Reshaping a nanobody against pyruvate formate-lyase activating enzyme

The starting design is a nanobody modelled against a helical stretch of bacterial pyruvate formate-lyase activating enzyme, which it meets with all three CDR loops and part of its framework. All structures and binding effects here are computed, not measured, and may be mistaken.

The target sequence, possibly just one domain of the enzyme: MEEALRFKGFWGNKGGITVSGGEALLQIDFLIALFTKAKELGIHCTLDTCALPFRNTPRYLEKFNKLMAVTDLVLLDIKEINDAQHRIVTGHSNKSILACAKYLSDIGKPVWIRHVLVPGLTDRDEDLIELGKFVKTLKNVDKFEILPYHTMGEFKWKELGIPYSLEGVKPPTAERVKNAKELMQTESYTEYMNRVHSN

The starting nanobody: DVQLQESGGGSVQAGGSLTLSCTASGLTTNRNIMGWYRQAPGKERELIATIFGDVLELYKDSVQGRFIITRDNTGDNTKSTVTLQMNRLKPEDTAVYYCNTFSVRKLETTWGQGTRVTVSS

Predicted starting complex, target first:
Amino acid sequence: MEEALRFKGFWGNKGGITVSGGEALLQIDFLIALFTKAKELGIHCTLDTCALPFRNTPRYLEKFNKLMAVTDLVLLDIKEINDAQHRIVTGHSNKSILACAKYLSDIGKPVWIRHVLVPGLTDRDEDLIELGKFVKTLKNVDKFEILPYHTMGEFKWKELGIPYSLEGVKPPTAERVKNAKELMQTESYTEYMNRVHSN
Amino acid sequence: DVQLQESGGGSVQAGGSLTLSCTASGLTTNRNIMGWYRQAPGKERELIATIFGDVLELYKDSVQGRFIITRDNTGDNTKSTVTLQMNRLKPEDTAVYYCNTFSVRKLETTWGQGTRVTVSS
Repeated sequence: MEEALRFKGFWGNKGGITVSGGEALLQIDFLIALFTKAKELGIHCTLDTCALPFRNTPRYLEKFNKLMAVTDLVLLDIKEINDAQHRIVTGHSNKSILACAKYLSDIGKPVWIRHVLVPGLTDRDEDLIELGKFVKTLKNVDKFEILPYHTMGEFKWKELGIPYSLEGVKPPTAERVKNAKELMQTESYTEYMNRVHSN
Repeated sequence: DVQLQESGGGSVQAGGSLTLSCTASGLTTNRNIMGWYRQAPGKERELIATIFGDVLELYKDSVQGRFIITRDNTGDNTKSTVTLQMNRLKPEDTAVYYCNTFSVRKLETTWGQGTRVTVSS
């Protein structure tokens, strides 16, 4: 069954297209074709993925490398560095996701790494420290940021009509967000934009 | 085998409009990507508009807002027609316009023979 893709398009000199929704990597041939045409039009191509379909095998990498040749930026969510906790939060192992992050680093593909901070699930100090250490081993990270959990995230997950395990969970406090930023040494979107525009 | 038939070229004064049409036949699916390229004298062929199925249209900045690509997949999956409505034409739009289709499944490109558009002052 094909998964739905979502597109965000920006036209003009500052325009770009971001593909997300479903697991976009399951439709890799279509993504290659789309981004190839977009690049011919001078359009910036961003792939937003959780990277669950990634496999570090020659067969998968043949197509993945074709996609990366026409992708300008990958947005990669690492929901939990601890594999046991990742399985609790998402129902899946994080192994393919971490392998994808390392592979993208090896080929020098620019990435933004995002972590959703959820009280009681993804906010353990030990795990935050370990995530920060992992990200520091990567050579290609243009941005590493925390996304504090809030009701908009809950609404997004409910779009599938399935109650998720975060019912009743409140957003992290400002103190907990500050703690996570210090432990992981992340930057805000505003700080990123200031750094990019000053260069 | 996929075959493309372009039509609608011709001469028009600046500010005028033309409609190009491209009918693709011999398709194995209506999910092919179709688009229009153009080649002005002394220039390289450039992609100016493309349509992915019937859900997403992308345009080069130089034609954005003036050109409209649309697609009609009437009938079965073996035939598709793509239209390029060109408005507010300028002398710099003078070129040979080529229809193009790309098969995602086969990773193959097919080109039309081209139709000439001349825009005079």

Residues are numbered sequentially along each chain, not by an antibody scheme. In CDR1, Arg31 forms a salt bridge with the target's Glu2, and Ile33 rests on its Ala33. In CDR2, Phe52 lies against the target's Phe30, Leu34 and Lys37, Leu56 against its Phe7, and Leu58 against its Ala38 and Ile43. CDR3 places Phe102 on the target's Ala33 and Val104 on its Asp29. From the framework, Tyr37 hydrogen-bonds to the target's Lys37 and Glu40, while Leu47 leans on both and on Leu41.

Each variant makes one substitution in the nanobody and is compared with the working design, the best so far. Ranking higher means a more favorable prediction of binding.

Arg31→His replaces the CDR1 residue that pairs with the target's Glu2. The variant ranks about level with the starting design. His31 holds no steady contact, while Phe102 gains the target's Lys37 and Val104 its Ala33. Either the salt bridge contributes little or these gains offset its loss.

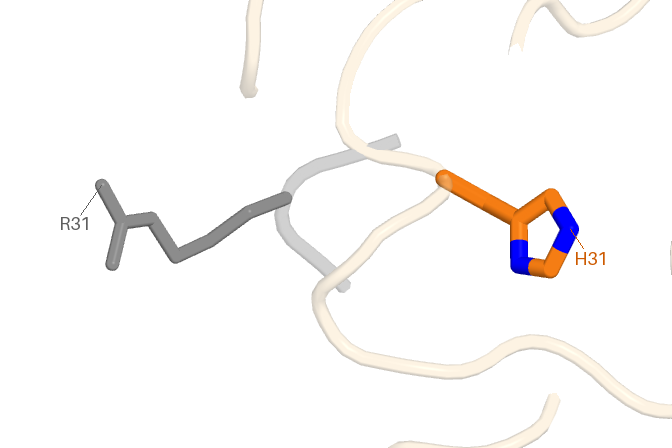
Arg31→His with the old binder laid onto the new pose, the old side chain gray and the new one orange; target residues, blue in these close-ups, are too distant to appear. Throughout, dashed lines are the polar contacts of just the one model drawn; a bond that most other predictions lack is treated as absent in the text.

Thr50→Arg puts a long, positive side chain in CDR2, where threonine only grazes the target's Lys37 and Leu41. It ranks far lower, and no reliable pose emerges. Arginine is probably hard to accommodate between a like-charged lysine and a hydrophobic leucine.

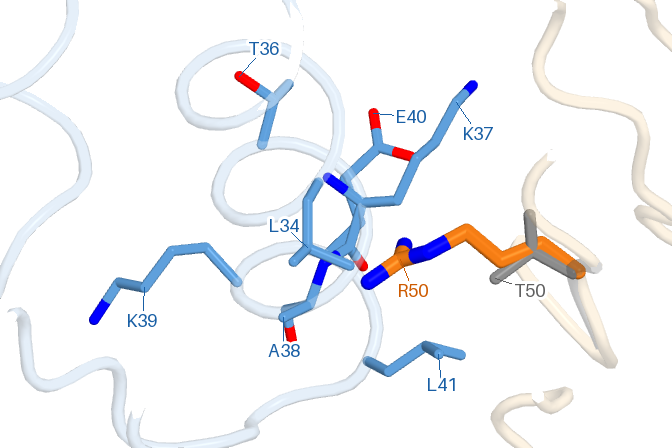
Arg from Thr50→Arg, laid onto the earlier pose, near the target's Leu34, Lys37, Glu40 and Leu41.

Phe52→Leu removes the aromatic ring lying against the target's Phe30, Leu34 and Lys37. The result ranks lower. Leu52 keeps Phe30 and reaches Phe7 but loses the other partners, although the nanobody's Ile33 picks up Leu34. A broad, flat ring seems to cover this patch better than a smaller, branched chain.

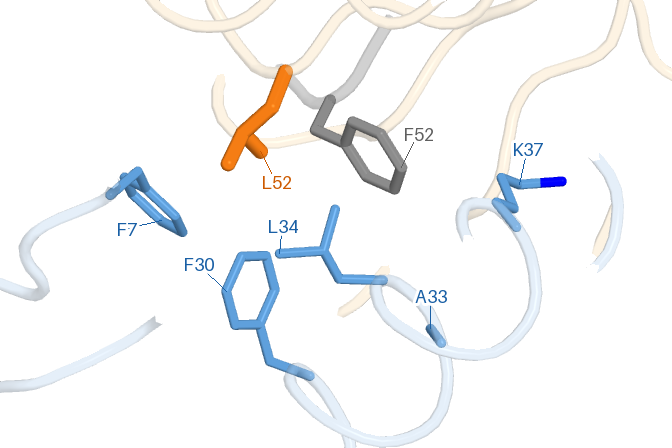
Phe52→Leu beside the target's Phe7, Phe30, Leu34 and Lys37.

In CDR3, Val104→Asn swaps a nonpolar side chain resting on the target's Asp29 for a polar one. This ranks far lower, with no dependable placement of the nanobody. Although aspartate is charged, the target's neighboring Phe30 and Ala33 are nonpolar, so an amide here may give up water without finding good hydrogen bonds.

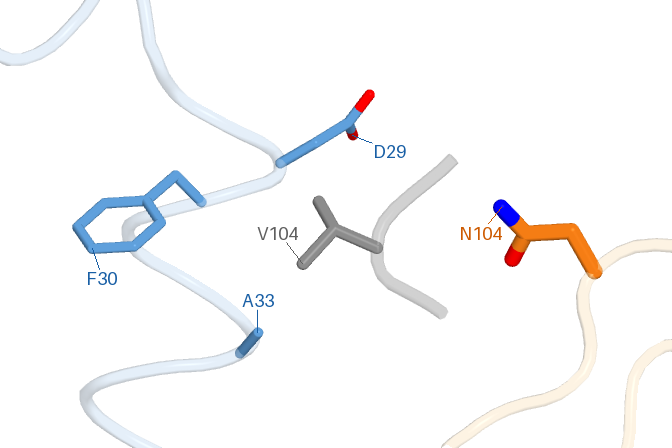
Val104→Asn, laid onto the earlier pose, with the target's Asp29, Phe30 and Ala33.

Thr50→Asp brings a negative charge to the threonine's light contact with the target's Lys37 and Leu41. The variant ranks far lower and its pose is uncertain. A salt bridge to Lys37 looks plausible on paper, but both charges have now fared badly, suggesting that this spot is too sheltered from water for either.

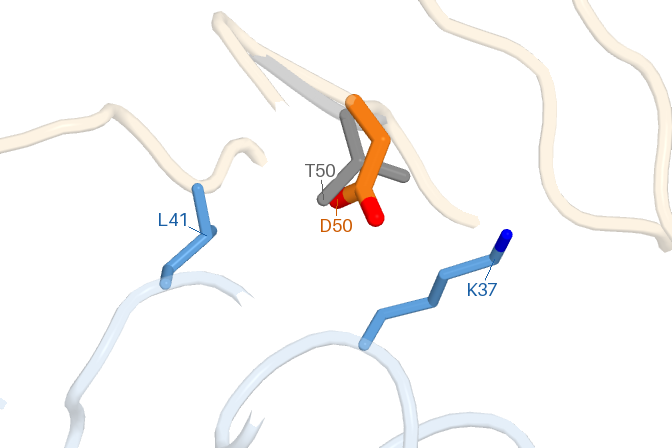
Thr50→Asp, laid onto the earlier pose, with the target's Lys37 and Leu41.

Arg31→Lys keeps the positive charge of the residue bridging to the target's Glu2. It ranks higher and becomes the working design. Lys31 only brushes Glu2, so the contacts do not explain the gain. Together with the histidine result, this suggests that the original salt bridge is dispensable.

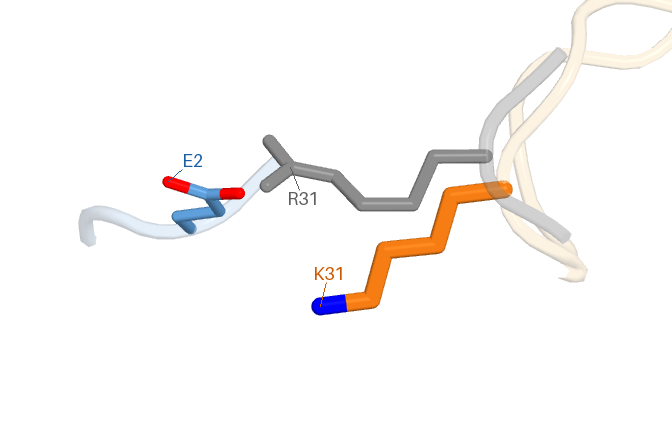
Arg31→Lys near the target's Glu2.

Phe102→Val shrinks the CDR3 side chain covering the target's Ala33. This variant ranks below the working design. Val102 makes only a glancing contact with the target's Lys37, and the nanobody's Phe52 loses its hold on Phe30. Alanine offers very little side chain to meet, and valine is probably too short to span the gap.

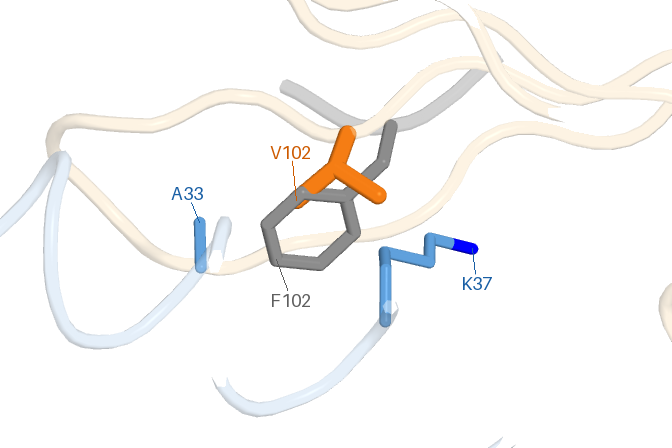
Phe102→Val with the target's Ala33 and Lys37.

Thr50→Met offers a longer, uncharged side chain where threonine skims the target's Lys37 and Leu41. The ranking is essentially unchanged, and threonine stays. Met50 settles against both residues and Leu34, while the nanobody's Ile33 gains Leu34, Phe52 gains Phe7 and Leu107 gains Asp29. However, Phe52 lets go of Leu34 and Lys37, and Leu58 of Ala38. The site apparently accepts bulk without charge, but methionine may largely be taking over its neighbors' contacts.

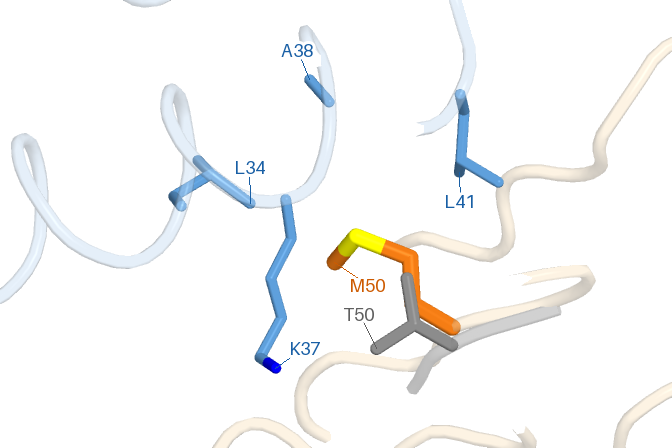
Thr50→Met among the target's Leu34, Lys37, Ala38 and Leu41.

Phe52→Ile tries another aliphatic residue in place of the ring on the target's Phe30, Leu34 and Lys37. It ranks far lower. Ile52 retains Phe30 and Leu34 but not Lys37, while the nanobody's Ile33 gains Leu34 and Leu107 gains Asp29. These modest shifts hardly explain so large a drop, but as with leucine, hydrophobicity alone seems a poor replacement for the ring.

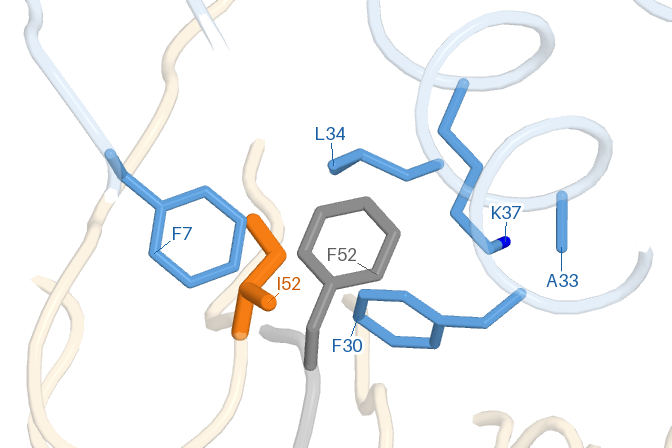
Phe52→Ile with the target's Phe7, Phe30, Leu34 and Lys37.

Tyr59→Met alters a CDR2 residue that has only faint contact with the target's Leu41 and Ile43. The variant ranks lower. The nanobody adopts a different pose, in which Met59 has no lasting partner. Tyrosine may help support the binding surface despite touching so little of the target.

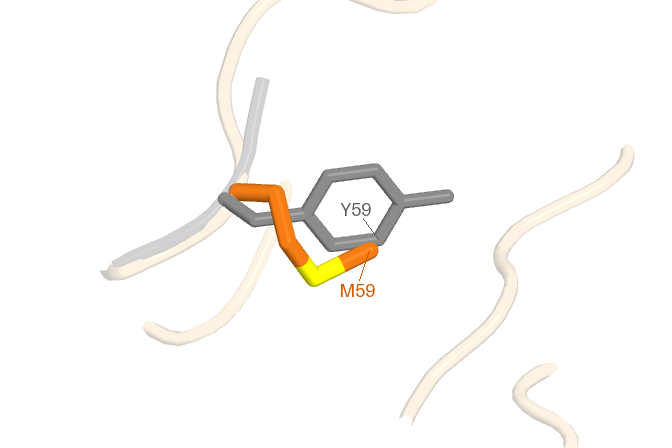
Tyr59→Met with the old binder laid onto the new pose and no target residue close enough to draw.

Leu56→Ile moves the branch point of the CDR2 side chain resting on the target's Phe7. The design ranks far lower, and the prediction cannot place it with confidence. With no trustworthy contacts, the cause is unclear, though branching next to the backbone could disturb the loop or the fit against Phe7.

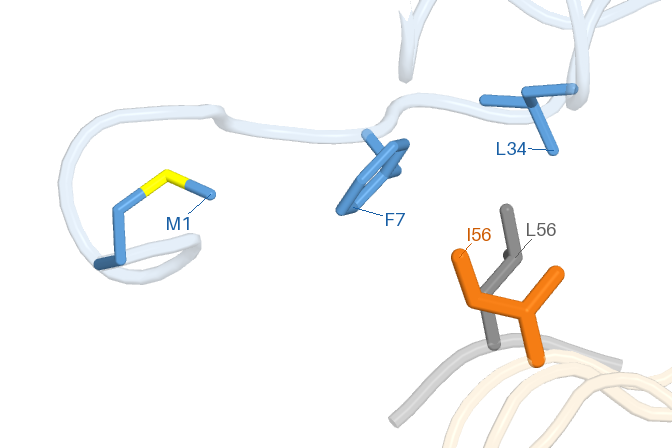
Leu56→Ile with the target's Met1, Phe7 and Leu34.

Leu58→Arg introduces a charge where, in the working design, leucine nestles against the target's Ile17, Ala38 and Ile43. This ranks far lower and yields no credible pose. Those partners are all nonpolar, so arginine would probably be crowded and lack anything to balance its charge.

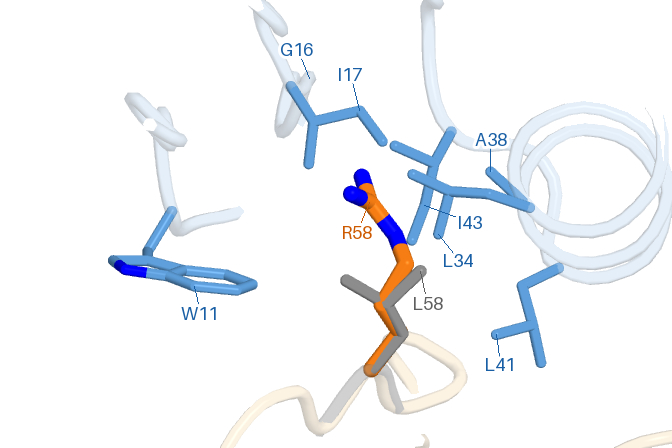
Leu58→Arg, laid onto the earlier pose, among target residues including Ile17, Ala38, Leu41 and Ile43.

Phe102→Tyr adds a hydroxyl to the ring over the target's Ala33. The two designs rank about equally, so phenylalanine is kept. Tyr102 holds the same contact, and the nanobody's Val55 now meets the target's Phe7. The ring appears to do the work, with the hydroxyl simply tolerated.

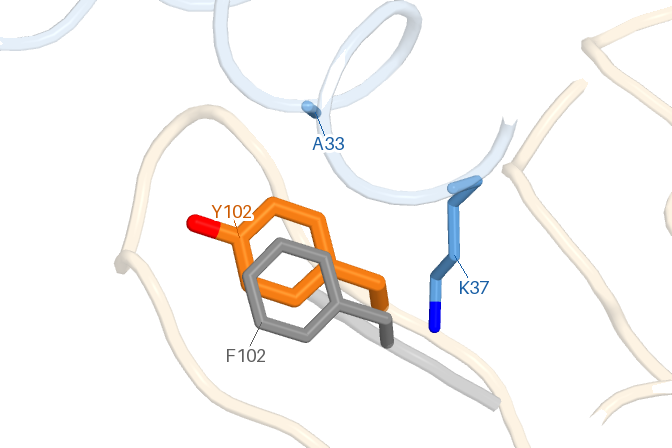
Phe102→Tyr with the target's Ala33 and Lys37.

Leu56→Asn sets a polar residue of similar size in place of the leucine on the target's Phe7. It ranks lower. The pose changes, leaving Asn56 with just a slight touch on the target's Gly9. Since hydrophobic isoleucine falls further still, this position probably depends on leucine's shape as well as its nonpolar character.

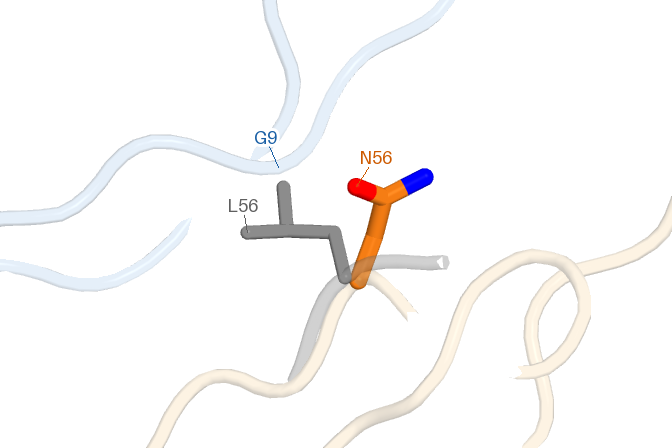
Leu56→Asn near the target's Gly9, with the old binder laid onto the new pose.

Ile33→Phe enlarges the CDR1 residue that sits on the target's Ala33. The variant ranks higher and takes over as the working design, carrying Lys31 with it. Phe33 spreads across the target's Phe30, Ala33, Leu34 and Lys37. The nanobody's Phe52 cedes Leu34 and Lys37, but Leu58 gains Leu41, Phe102 gains Lys37 and Val104 gains Ala33. The ring probably fills space that isoleucine left open, seating the surrounding loops more snugly on the helix.

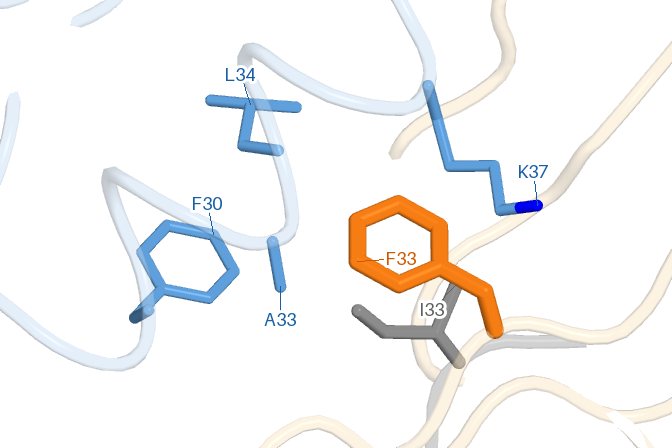
Ile33→Phe against the target's Phe30, Ala33, Leu34 and Lys37.

Phe102→Leu replaces a ring that now touches both Ala33 and Lys37 on the target. The substitution ranks lower. Leu102 keeps both partners, and the nanobody's Asn100 even adds a hydrogen bond to Lys37, so the contacts alone do not account for the decline. With valine also lower and tyrosine level, a broad aromatic face is the likely preference.

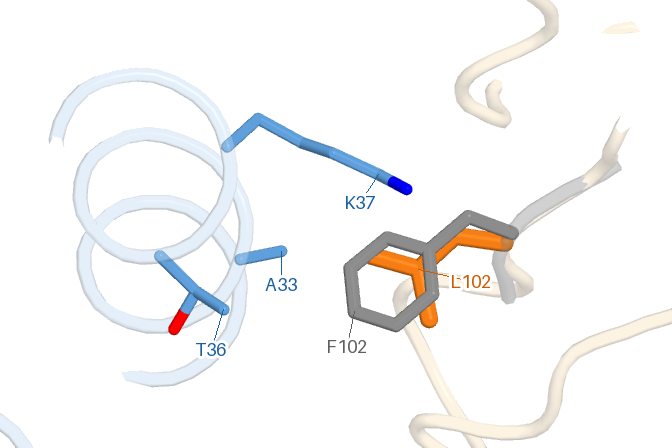
Phe102→Leu with the target's Ala33, Thr36 and Lys37.

Leu107→Phe enlarges a CDR3 residue that, in the working design, lies against the target's Ile32 and Ala33. It ranks neither clearly higher nor lower, and leucine remains. Phe107 keeps Ile32 and trades Ala33 for Thr36, apparently shifting the contact without improving it.

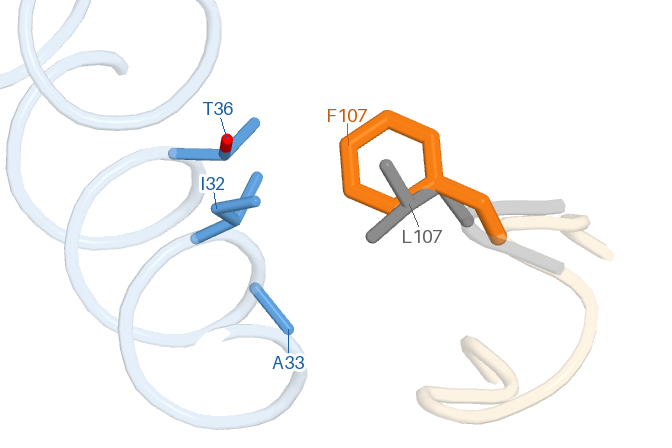
Leu107→Phe with the target's Ile32, Ala33 and Thr36.

The best design overall combines Arg31→Lys and Ile33→Phe. It ranks far higher than the start, and its interface is predicted with moderate confidence.

Its sequence: DVQLQESGGGSVQAGGSLTLSCTASGLTTNKNFMGWYRQAPGKERELIATIFGDVLELYKDSVQGRFIITRDNTGDNTKSTVTLQMNRLKPEDTAVYYCNTFSVRKLETTWGQGTRVTVSS

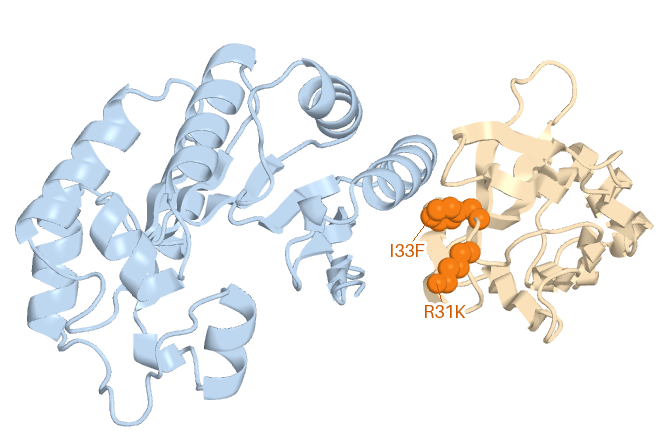
The final complex, with the target pale blue, the nanobody pale orange and the substituted Lys31 and Phe33 side chains as orange spheres.

Against this target, the predictions favor broad nonpolar coverage of the helical surface around Phe30, Ala33, Leu34 and Lys37. On the nanobody, that means phenylalanine at 33 and 52, and phenylalanine or tyrosine at 102. Around these rings, they favor keeping Leu56 on the target's Phe7, Leu58 on its Ala38, Leu41 and Ile43, and Val104 on its Asp29, Phe30 and Ala33. Position 107 accepts leucine or phenylalanine against the target's Ile32. The framework's Tyr37 and Leu47 retain their contacts around the target's Lys37 and Glu40, though neither is tested by substitution. Lysine is preferred at position 31, without needing a firm salt bridge.

The predictions argue against either charge at nanobody position 50, where threonine or methionine will do, and against arginine at 58 or asparagine at 56 or 104. They also disfavor trading the rings at 52 and 102 for aliphatic side chains, and treating Leu56→Ile or Tyr59→Met as harmless. What this target appears to reward is well-shaped hydrophobic side chains, with aromatic rings lying across its helix.